The target was a PPC domain-containing protein from a Marinimicrobia bacterium, possibly just one domain of it. The site spanned two helices and nearby loops toward its N-terminus, where hydrophobic side chains lay among lysines and acidic residues.

Target sequence: MKPKQIESLISIGKMNYKINGTTVLLSLEPNELINKTIQSIFVKEKLNFGWISGLGAVKNIELGYYDLESKTYIKKIFKDDYELLSFSGNVTFVKGDYFIHSHVVISDRKFNCFGGHLFDATISAAGEFKITLKNTKIMRKFSNEIGLNLWCDIK

Starting minibinder, 89 residues in three helices: GDEDEDEDEDEDARLMEFVAANARPLLNDDPKGRRQFYYIYFGLMQFIRARRAAGLGLAGLSDEEFKALYDELLAAARAEVAEDEREEQ

Structure prediction before any mutation:
């Protein structure tokens, strides 16, 4: 495939999201990463702040639990297919860059539930998300006491 | 069933992993590089969706084609960032 054919395909490719006023509806397809896709949309569309909720089916999920005493994440990768029962997150700014922060609840085939901070997850069958936008930048600043970038100067 | 369609879905996953791995260094502490990464990732998803819509996802891609795609995505991302910087001045 020649570079000009590649460029042409990129130019006609269509992501499945729609912005209506302050609401974005987003449909993700198999093998798309949740956090990376959402952040790429914010970059492309130059959005400021958004609160995100969603559901779907996922695989290769990396979860974290923040241990406040050590100031590090305990991490676990869930490789099998899971239901995405709940996705809750927001996009803010850290030092002028977009920063996605999300937590999820997933369930296995026996309906056991697991949850935590989401580093990212791959869509296995489908993912459906709603983003509520606000035309205001919310900044995060590093807290030495907590060891995380926290919201600051909400206006 | 169409076995070729299943192979194309696996190939798309491999392509996403290849591009993400090559673009991963852009996620360092350089804000310009991080912006380039997300433009690349957006363009990758456009490419994959366009191939699926055109029925081209039934054919495998060579390593050379993966590299050509990455080079095009990177060039486009660099152009987007340069335009963003001009608009900010």
């Amino acid at each position: 495939m020649k570079p000009k054919q590649i460029e042409s395909l990129i130019s006609i490719g269509k992501m499945n999201y729609k912005i209506n006023g302050t609401t974005v509806l987003l449909s993700l397809e198999p093998n798309e990463l949740i956090n990376k896709t959402i952040q790429s949309i914010f970059v492309k569309e130059k959005l400021n702040f958004g609160w995100i909720s969603g559901l779907g089916a996922v695989k290769n999920i990396e979860l974290g639990y923040y241990d406040l005493e050590s100031k590090t994440y305990i991490k676990k990768i869930f490789k099998d297919d899971y239901e995405l029962l709940s996705f809750s997150g927001n996009v803010t700014f850290v030092k002028g860059d977009y920063f996605i922060h999300s937590h999820v609840v997933i369930s296995d085939r026996k309906f056991n539930c697991f949850g935590g901070h989401l580093f990212d997850a791959t869509i296995s069958a489908a993912g459906e998300f709603k983003i509520t936008l606000k035309n205001t930048k919310i900044m995060r600043k590093f807290s030495n006491e907590i060891g995380l970038n926290l919201w600051c100067d909400i206006k | 069933g169409d076995e070729d369609e299943d192979e194309d879905e696996d190939e798309d996953a491999r392509l996403m992993e290849f591009v993400a791995a090559n673009a991963r260094p852009l996620l360092n502490d350089d804000p310009k590089g991080r912006r380039q990464f997300y433009y690349i990732y957006f363009g990758l998803m456009q490419f994959i969706r366009a191939r699926r819509a055109a029925g081209l996802g039934l054919a495998g891609l060579s390593d050379e084609e993966f590299k050509a795609l990455y080079d095009e995505l990177l060039a486009a991302a660099r152009a987007e960032v340069a335009e963003d910087e001009r608009e900010e001045q």

Nothing here was measured: all structures and outcomes were computed predictions. Each mutant was made from the best design so far, the incumbent, and compared with it.

## Mutant 1: Y41Q

Carrying Y41Q, the binder was predicted to interact far more weakly than the incumbent. Tyr41, in binder helix 2, had rested against target Leu33, Lys36 and Thr37 and hydrogen-bonded to the Leu33 backbone. The mutant could not be placed reliably. Glutamine can also hydrogen-bond, but probably lacked the ring's reach and packing surface.

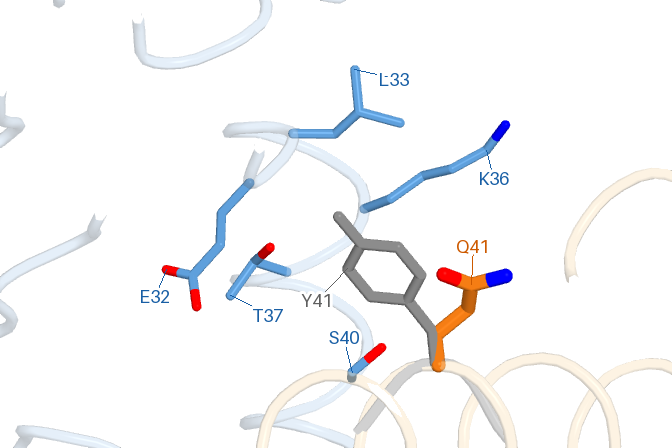
Y41Q near target Leu33, Lys36 and Thr37, with the old side chain gray, the new one orange and target residues blue. Throughout, dashed lines are the polar contacts of just the one model drawn; the text follows the consensus of the predictions, so the two can differ.

## Mutant 2: L69M

With L69M, the modelled association was disfavored relative to the incumbent. Leu69, in binder helix 3, had touched target Ile6 and Ile10, whereas methionine reached only Ile6. Branched leucine apparently bridged the pair better.

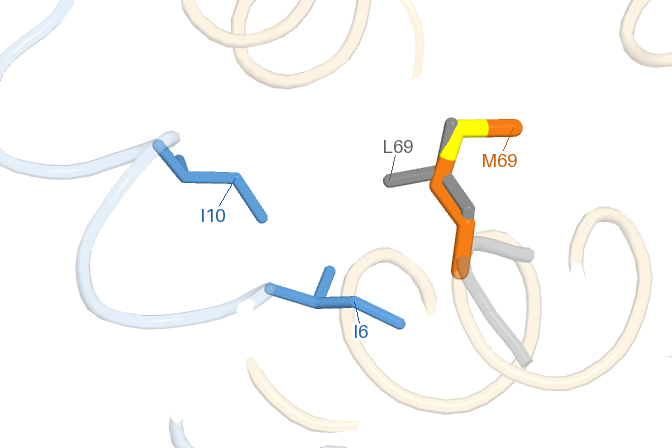
L69M beside target Ile6 and Ile10.

## Mutant 3: Y38F+F42E

Introducing Y38F+F42E sharply lowered predicted affinity. In binder helix 2, Tyr38 had lain along target Lys36, Gln39, Ser40 and Val43, while Phe42 nestled among Met15, Tyr17, Ser40, Ile41 and Lys44. No dependable binding mode emerged. Putting a charge into that largely hydrophobic pocket seemed costlier than removing a hydroxyl, though neither swap was tested alone.

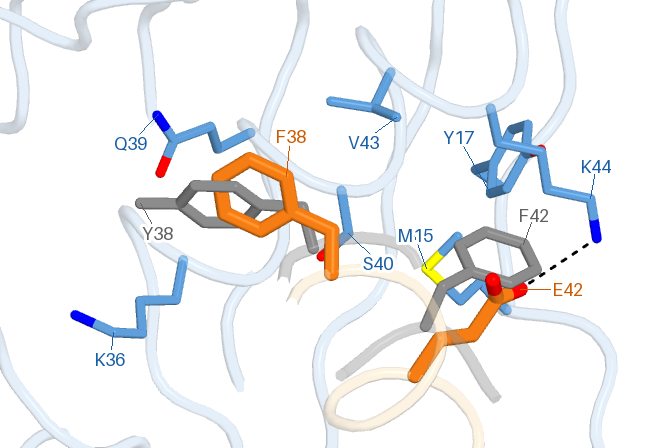
Y38F+F42E with target Met15, Tyr17, Gln39 and Val43.

## Mutant 4: R51M

The R51M binder formed a stronger predicted interaction and became the incumbent. Arg51, in binder helix 2, had leaned on target Leu9. Methionine met target Met1 instead, while binder Glu65 stopped packing there. An uncharged side chain plausibly suited this greasy corner better.

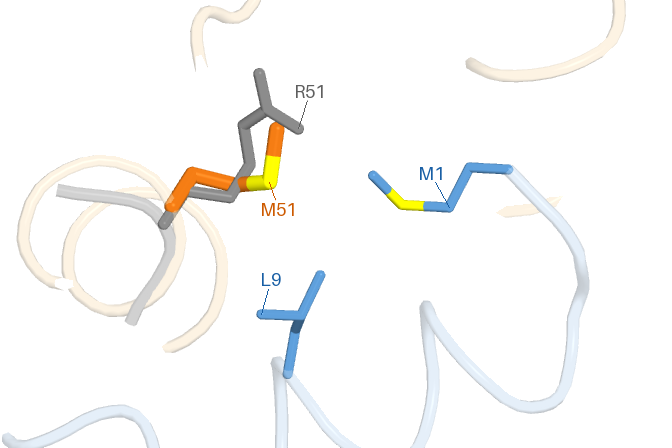
R51M beside target Met1 and Leu9.

## Mutant 5: F42N+Q46N

For F42N+Q46N, the computed association was heavily disfavored relative to the incumbent. Besides removing the binder's Phe42 ring, this shortened Gln46, one turn along, which had touched target Ile10 and hydrogen-bonded to the Gly13 backbone. The mutant's placement was uncertain. An underfilled pocket would fit both Phe42 replacements, although each came with another swap.

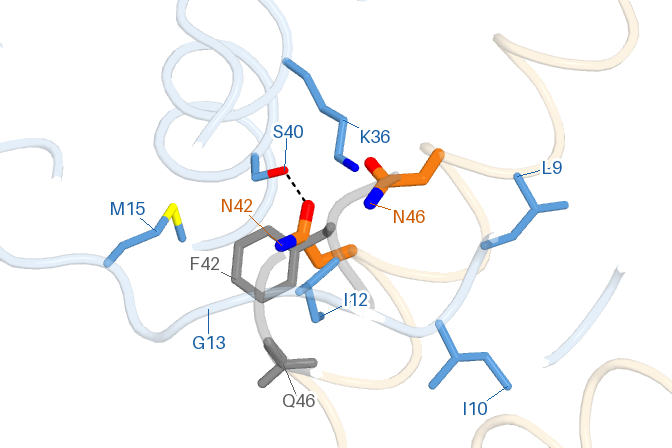
F42N+Q46N with target Ile10, Gly13, Met15 and Ser40.

## Mutant 6: A50Y

Introducing A50Y greatly reduced the expected affinity. Ala50, in binder helix 2, had sat against target Leu9. There was no trustworthy model of the new complex, but the ring probably had too little room there.

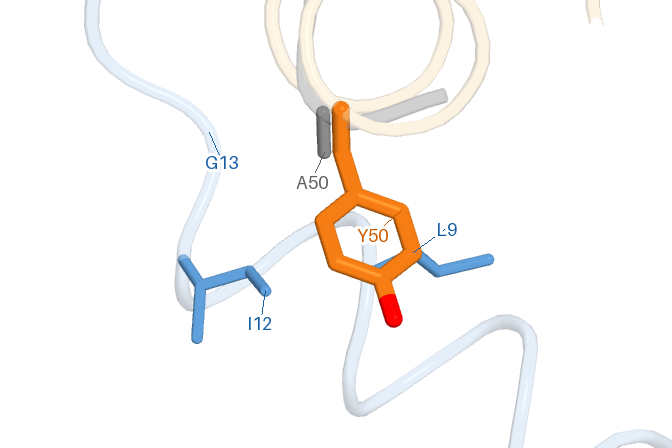
A50Y laid onto the earlier design's pose, near target Leu9, Ile12 and Gly13.

## Mutant 7: Q46E+D84T

Carrying Q46E+D84T, the binder had a much weaker modelled interaction than the incumbent. Its Glu46 left target Ile10 and lay along Gly13, Lys14 and Met15, moving its backbone hydrogen bond from Gly13 to Met15. In binder helix 3, Thr84 replaced a salt bridge to target Lys46 with a hydrogen bond, and binder Glu87 took over the bridge.

Farther away, binder Tyr41 lost its hold on target Leu33, and binder Met16 left target Asn31. This suggested a wider disturbance that could not be pinned on either swap.

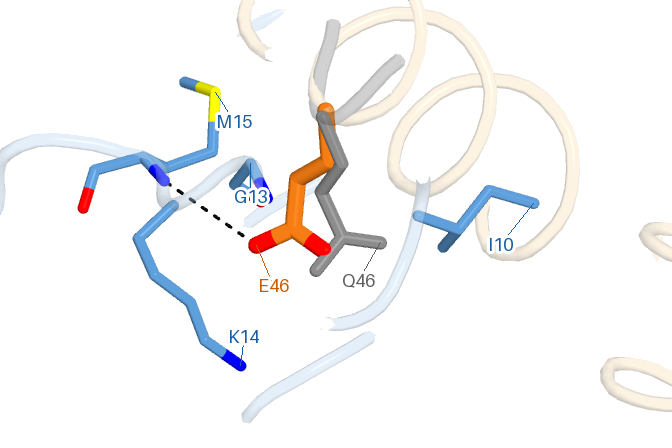
Q46E with target Ile10, Gly13, Lys14 and Met15.

## Mutant 8: M45L+E65D

With M45L+E65D, the predicted association was favored over the incumbent, and both swaps were kept. Leu45, in binder helix 2, retained methionine's contacts with target Met15 and Glu32 and added Thr37. Asp65, in binder helix 3, preserved the hydrogen bond to the target's Met1 backbone.

Leucine may have fitted more snugly, but its effect was not isolated. Some packing on target Met1 and Ile6 also disappeared, so the contacts explained the gain only partly.

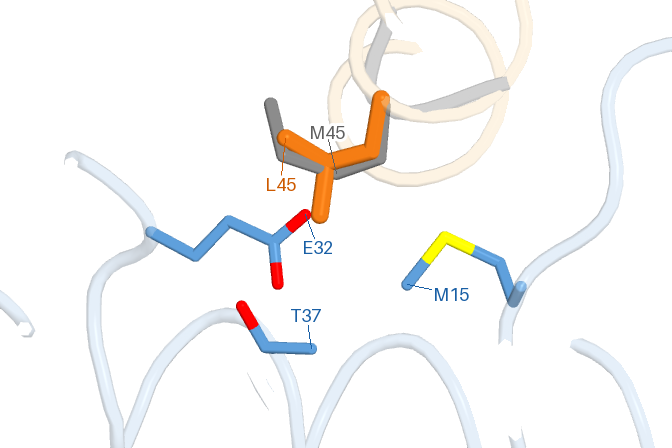
M45L among target Met15, Glu32 and Thr37.

## Mutant 9: E9S+A50M

Introducing E9S+A50M cut predicted affinity steeply. Position 9, in binder helix 1, only grazed target Asn31 before and after. Binder Met50 extended past target Leu9 to Ile12 and Gly13, while its neighbors Gln46 and Met51 lost target Ile10 and Leu9, respectively. As with tyrosine, crowding at position 50 was the likely cause.

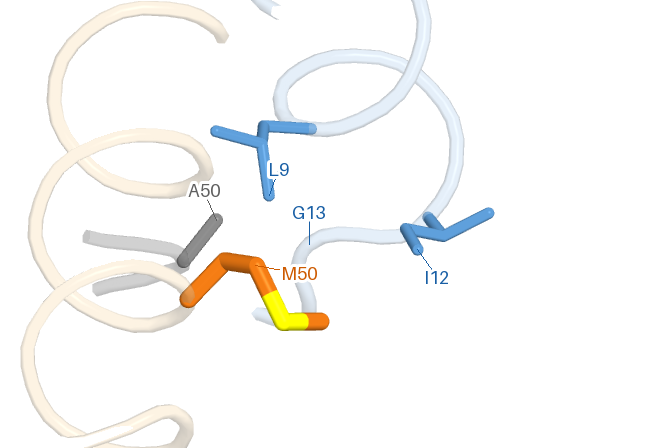
A50M beside target Leu9, Ile12 and Gly13.

## Mutant 10: F47M+E87Y

The F47M+E87Y binder was computed to interact far more weakly than the incumbent. Phe47, in binder helix 2, had covered target Met1, Leu9 and Ile10, whereas Glu87, in helix 3, merely brushed target Lys46. No convincing complex was obtained. Losing the well-packed ring looked the likelier explanation, though the swaps were not separated.

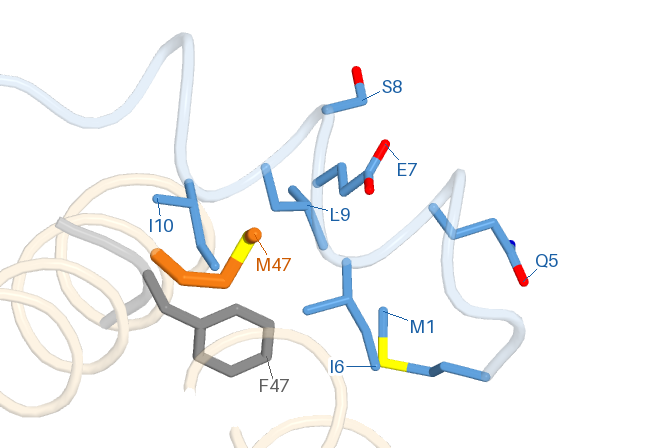
F47M laid onto the earlier design's pose, near target Met1, Ile6, Leu9 and Ile10.

## Mutant 11: L27E+A50G

For L27E+A50G, the modelled association was favored, making this the new incumbent. Leu27, in binder helix 1, had made no lasting contact, but glutamate formed a salt bridge with target Lys36. Binder Gly50 only skimmed target Leu9, Ile12 and Gly13.

Nearby, binder Phe47 gained target Ile6 and binder Arg49 gained target Gly13, although the binder lost Gln46's hydrogen bond and Leu73's contact with target Ile10. The new charge pair, closer seating over glycine, or both could have helped.

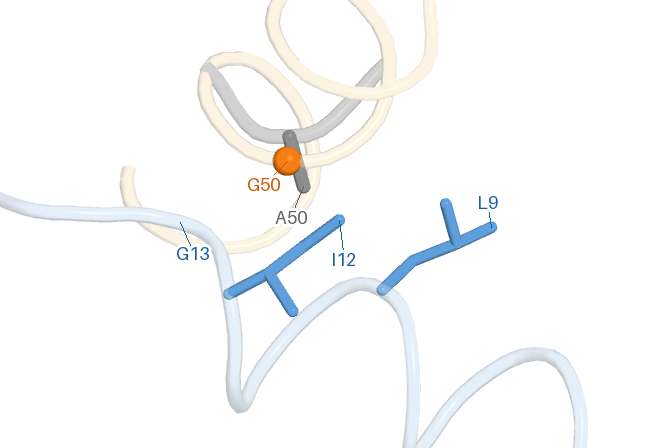
A50G beside target Leu9, Ile12 and Gly13.

## Mutant 12: G43Y

Introducing G43Y left predicted affinity about the same, so the incumbent stayed. Gly43, in binder helix 2, had scarcely reached target Ile10. Tyrosine packed against Ile10 and Lys44, and binder Gln46 gained a hydrogen bond to the Ile10 backbone. However, binder Glu80 lost its salt bridge to Lys44, perhaps cancelling the benefit.

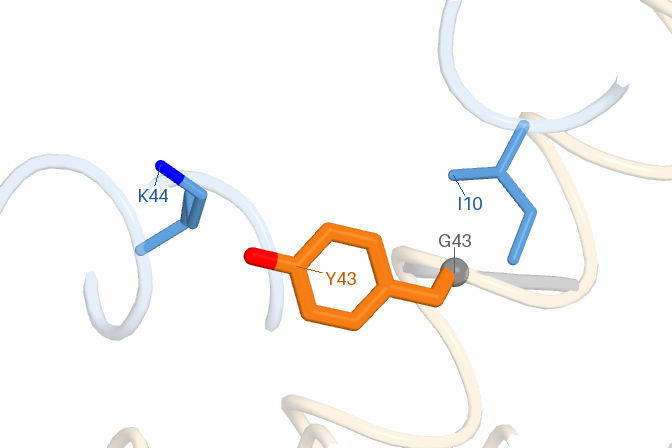
G43Y with target Ile10 and Lys44.

## Mutant 13: A76L

Carrying A76L, the binder made a weaker predicted interaction than the incumbent. Ala76, in binder helix 3, had no consistent target partner, and leucine only grazed target Glu7 and Ile10. Meanwhile, binder loop residue Leu61 lost target Met1. The added bulk may have shifted the fit without providing useful packing.

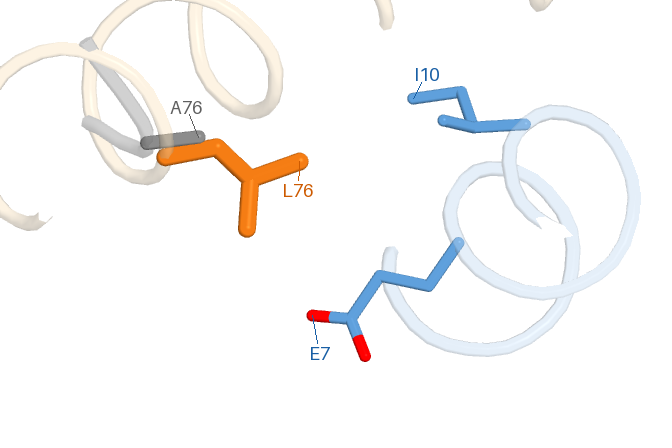
A76L near target Glu7 and Ile10.

## Mutant 14: E72V

With E72V, the computed association was on par with the incumbent, and the swap was dropped. Valine, in binder helix 3, kept glutamate's contacts with target Pro3 and Ile6 and removed a negative charge near Glu7. That repulsion may have been minor, or its relief offset by binder Asp65 no longer packing against target Met1.

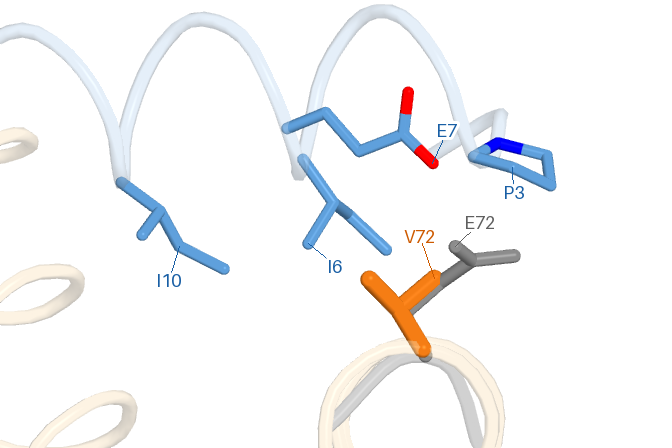
E72V with target Pro3, Ile6, Glu7 and Ile10.

## Mutant 15: E9L+Q36I

Introducing E9L+Q36I roughly preserved the expected affinity, and neither swap was retained. Binder Leu9 added contact with target Pro30 and kept the hydrogen bond to Asn31, which used the binder's backbone. Position 36, in binder helix 2, had no persistent contact either way. Both side chains seemed peripheral.

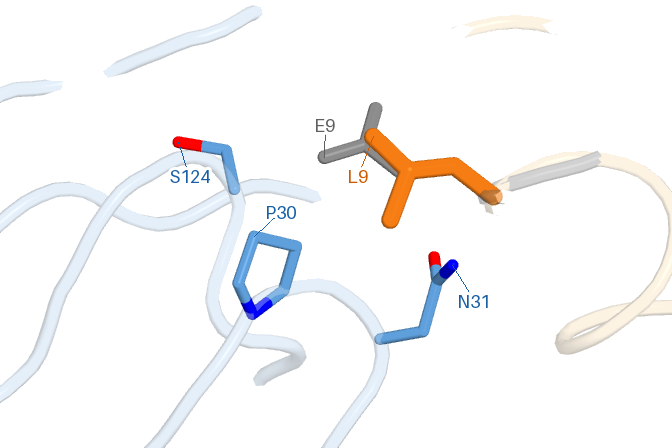
E9L near target Pro30, Asn31 and Ser124.

## Mutant 16: Q46E+A68E

The Q46E+A68E binder formed a weaker modelled interaction than the incumbent. Its Glu46 kept target Ile10 and added Gly13. In binder helix 3, Glu68 hydrogen-bonded to the backbone of target Met1, a residue alanine had hardly touched.

Yet binder Glu27 lost its bridge to target Lys36, and binder Leu61 left Met1. Both Q46E mutants fared worse, hinting that a charge there was costly to bury, but neither isolated it.

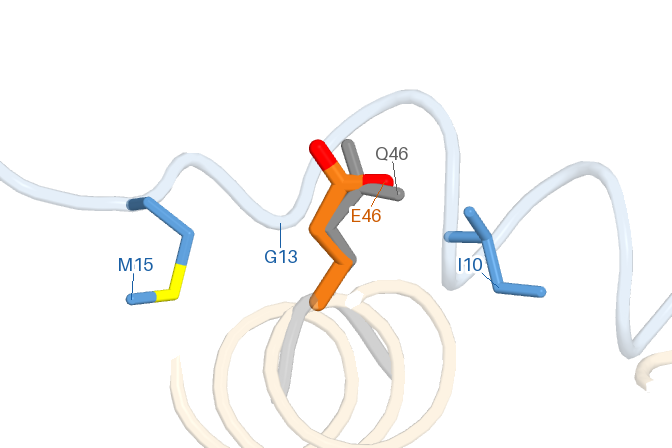
Q46E with target Ile10, Gly13 and Met15.

The overall best was mutant 11, which carried L27E+M45L+A50G+R51M+E65D. It was predicted to bind far better than the start, with a confidently modelled interface.

Final sequence: GDEDEDEDEDEDARLMEFVAANARPLENDDPKGRRQFYYIYFGLLQFIRGMRAAGLGLAGLSDEDFKALYDELLAAARAEVAEDEREEQ

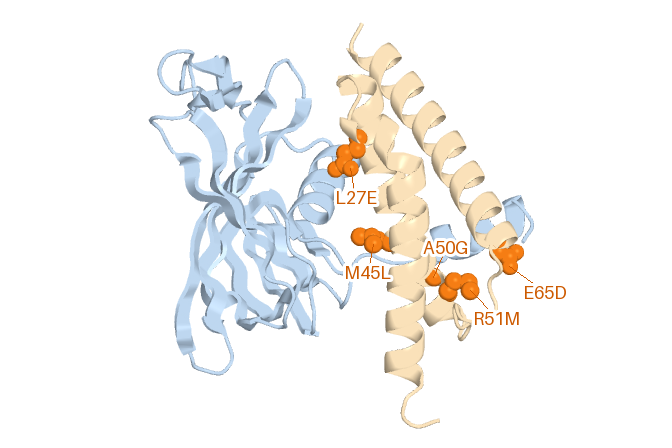
The final complex, with the target pale blue, the binder pale orange and side chains that differ from the start as orange spheres.

The predictions favored an aromatic core on binder helix 2: Tyr41 against target Leu33 and Thr37, Phe42 in the Met15/Tyr17/Ile41 pocket, and Phe47 over the target's N-terminal helix. Of these, only Tyr41 was tested alone. Around that core, they favored methionine over arginine at binder position 51 and leucine over methionine at 69. Paired swaps supported leucine at 45, neutral glutamine at 46 and a tiny residue at 50.

At the rim, the favored design matched charges, pairing binder Glu27, Glu80 and Asp84 with target Lys36, Lys44 and Lys46, and binder arginines with target Glu29, Glu32 and Asp97. The predictions argued against removing the core rings or adding bulk at binder positions 50 and 76, and gave little reward for new contacts that displaced existing ones.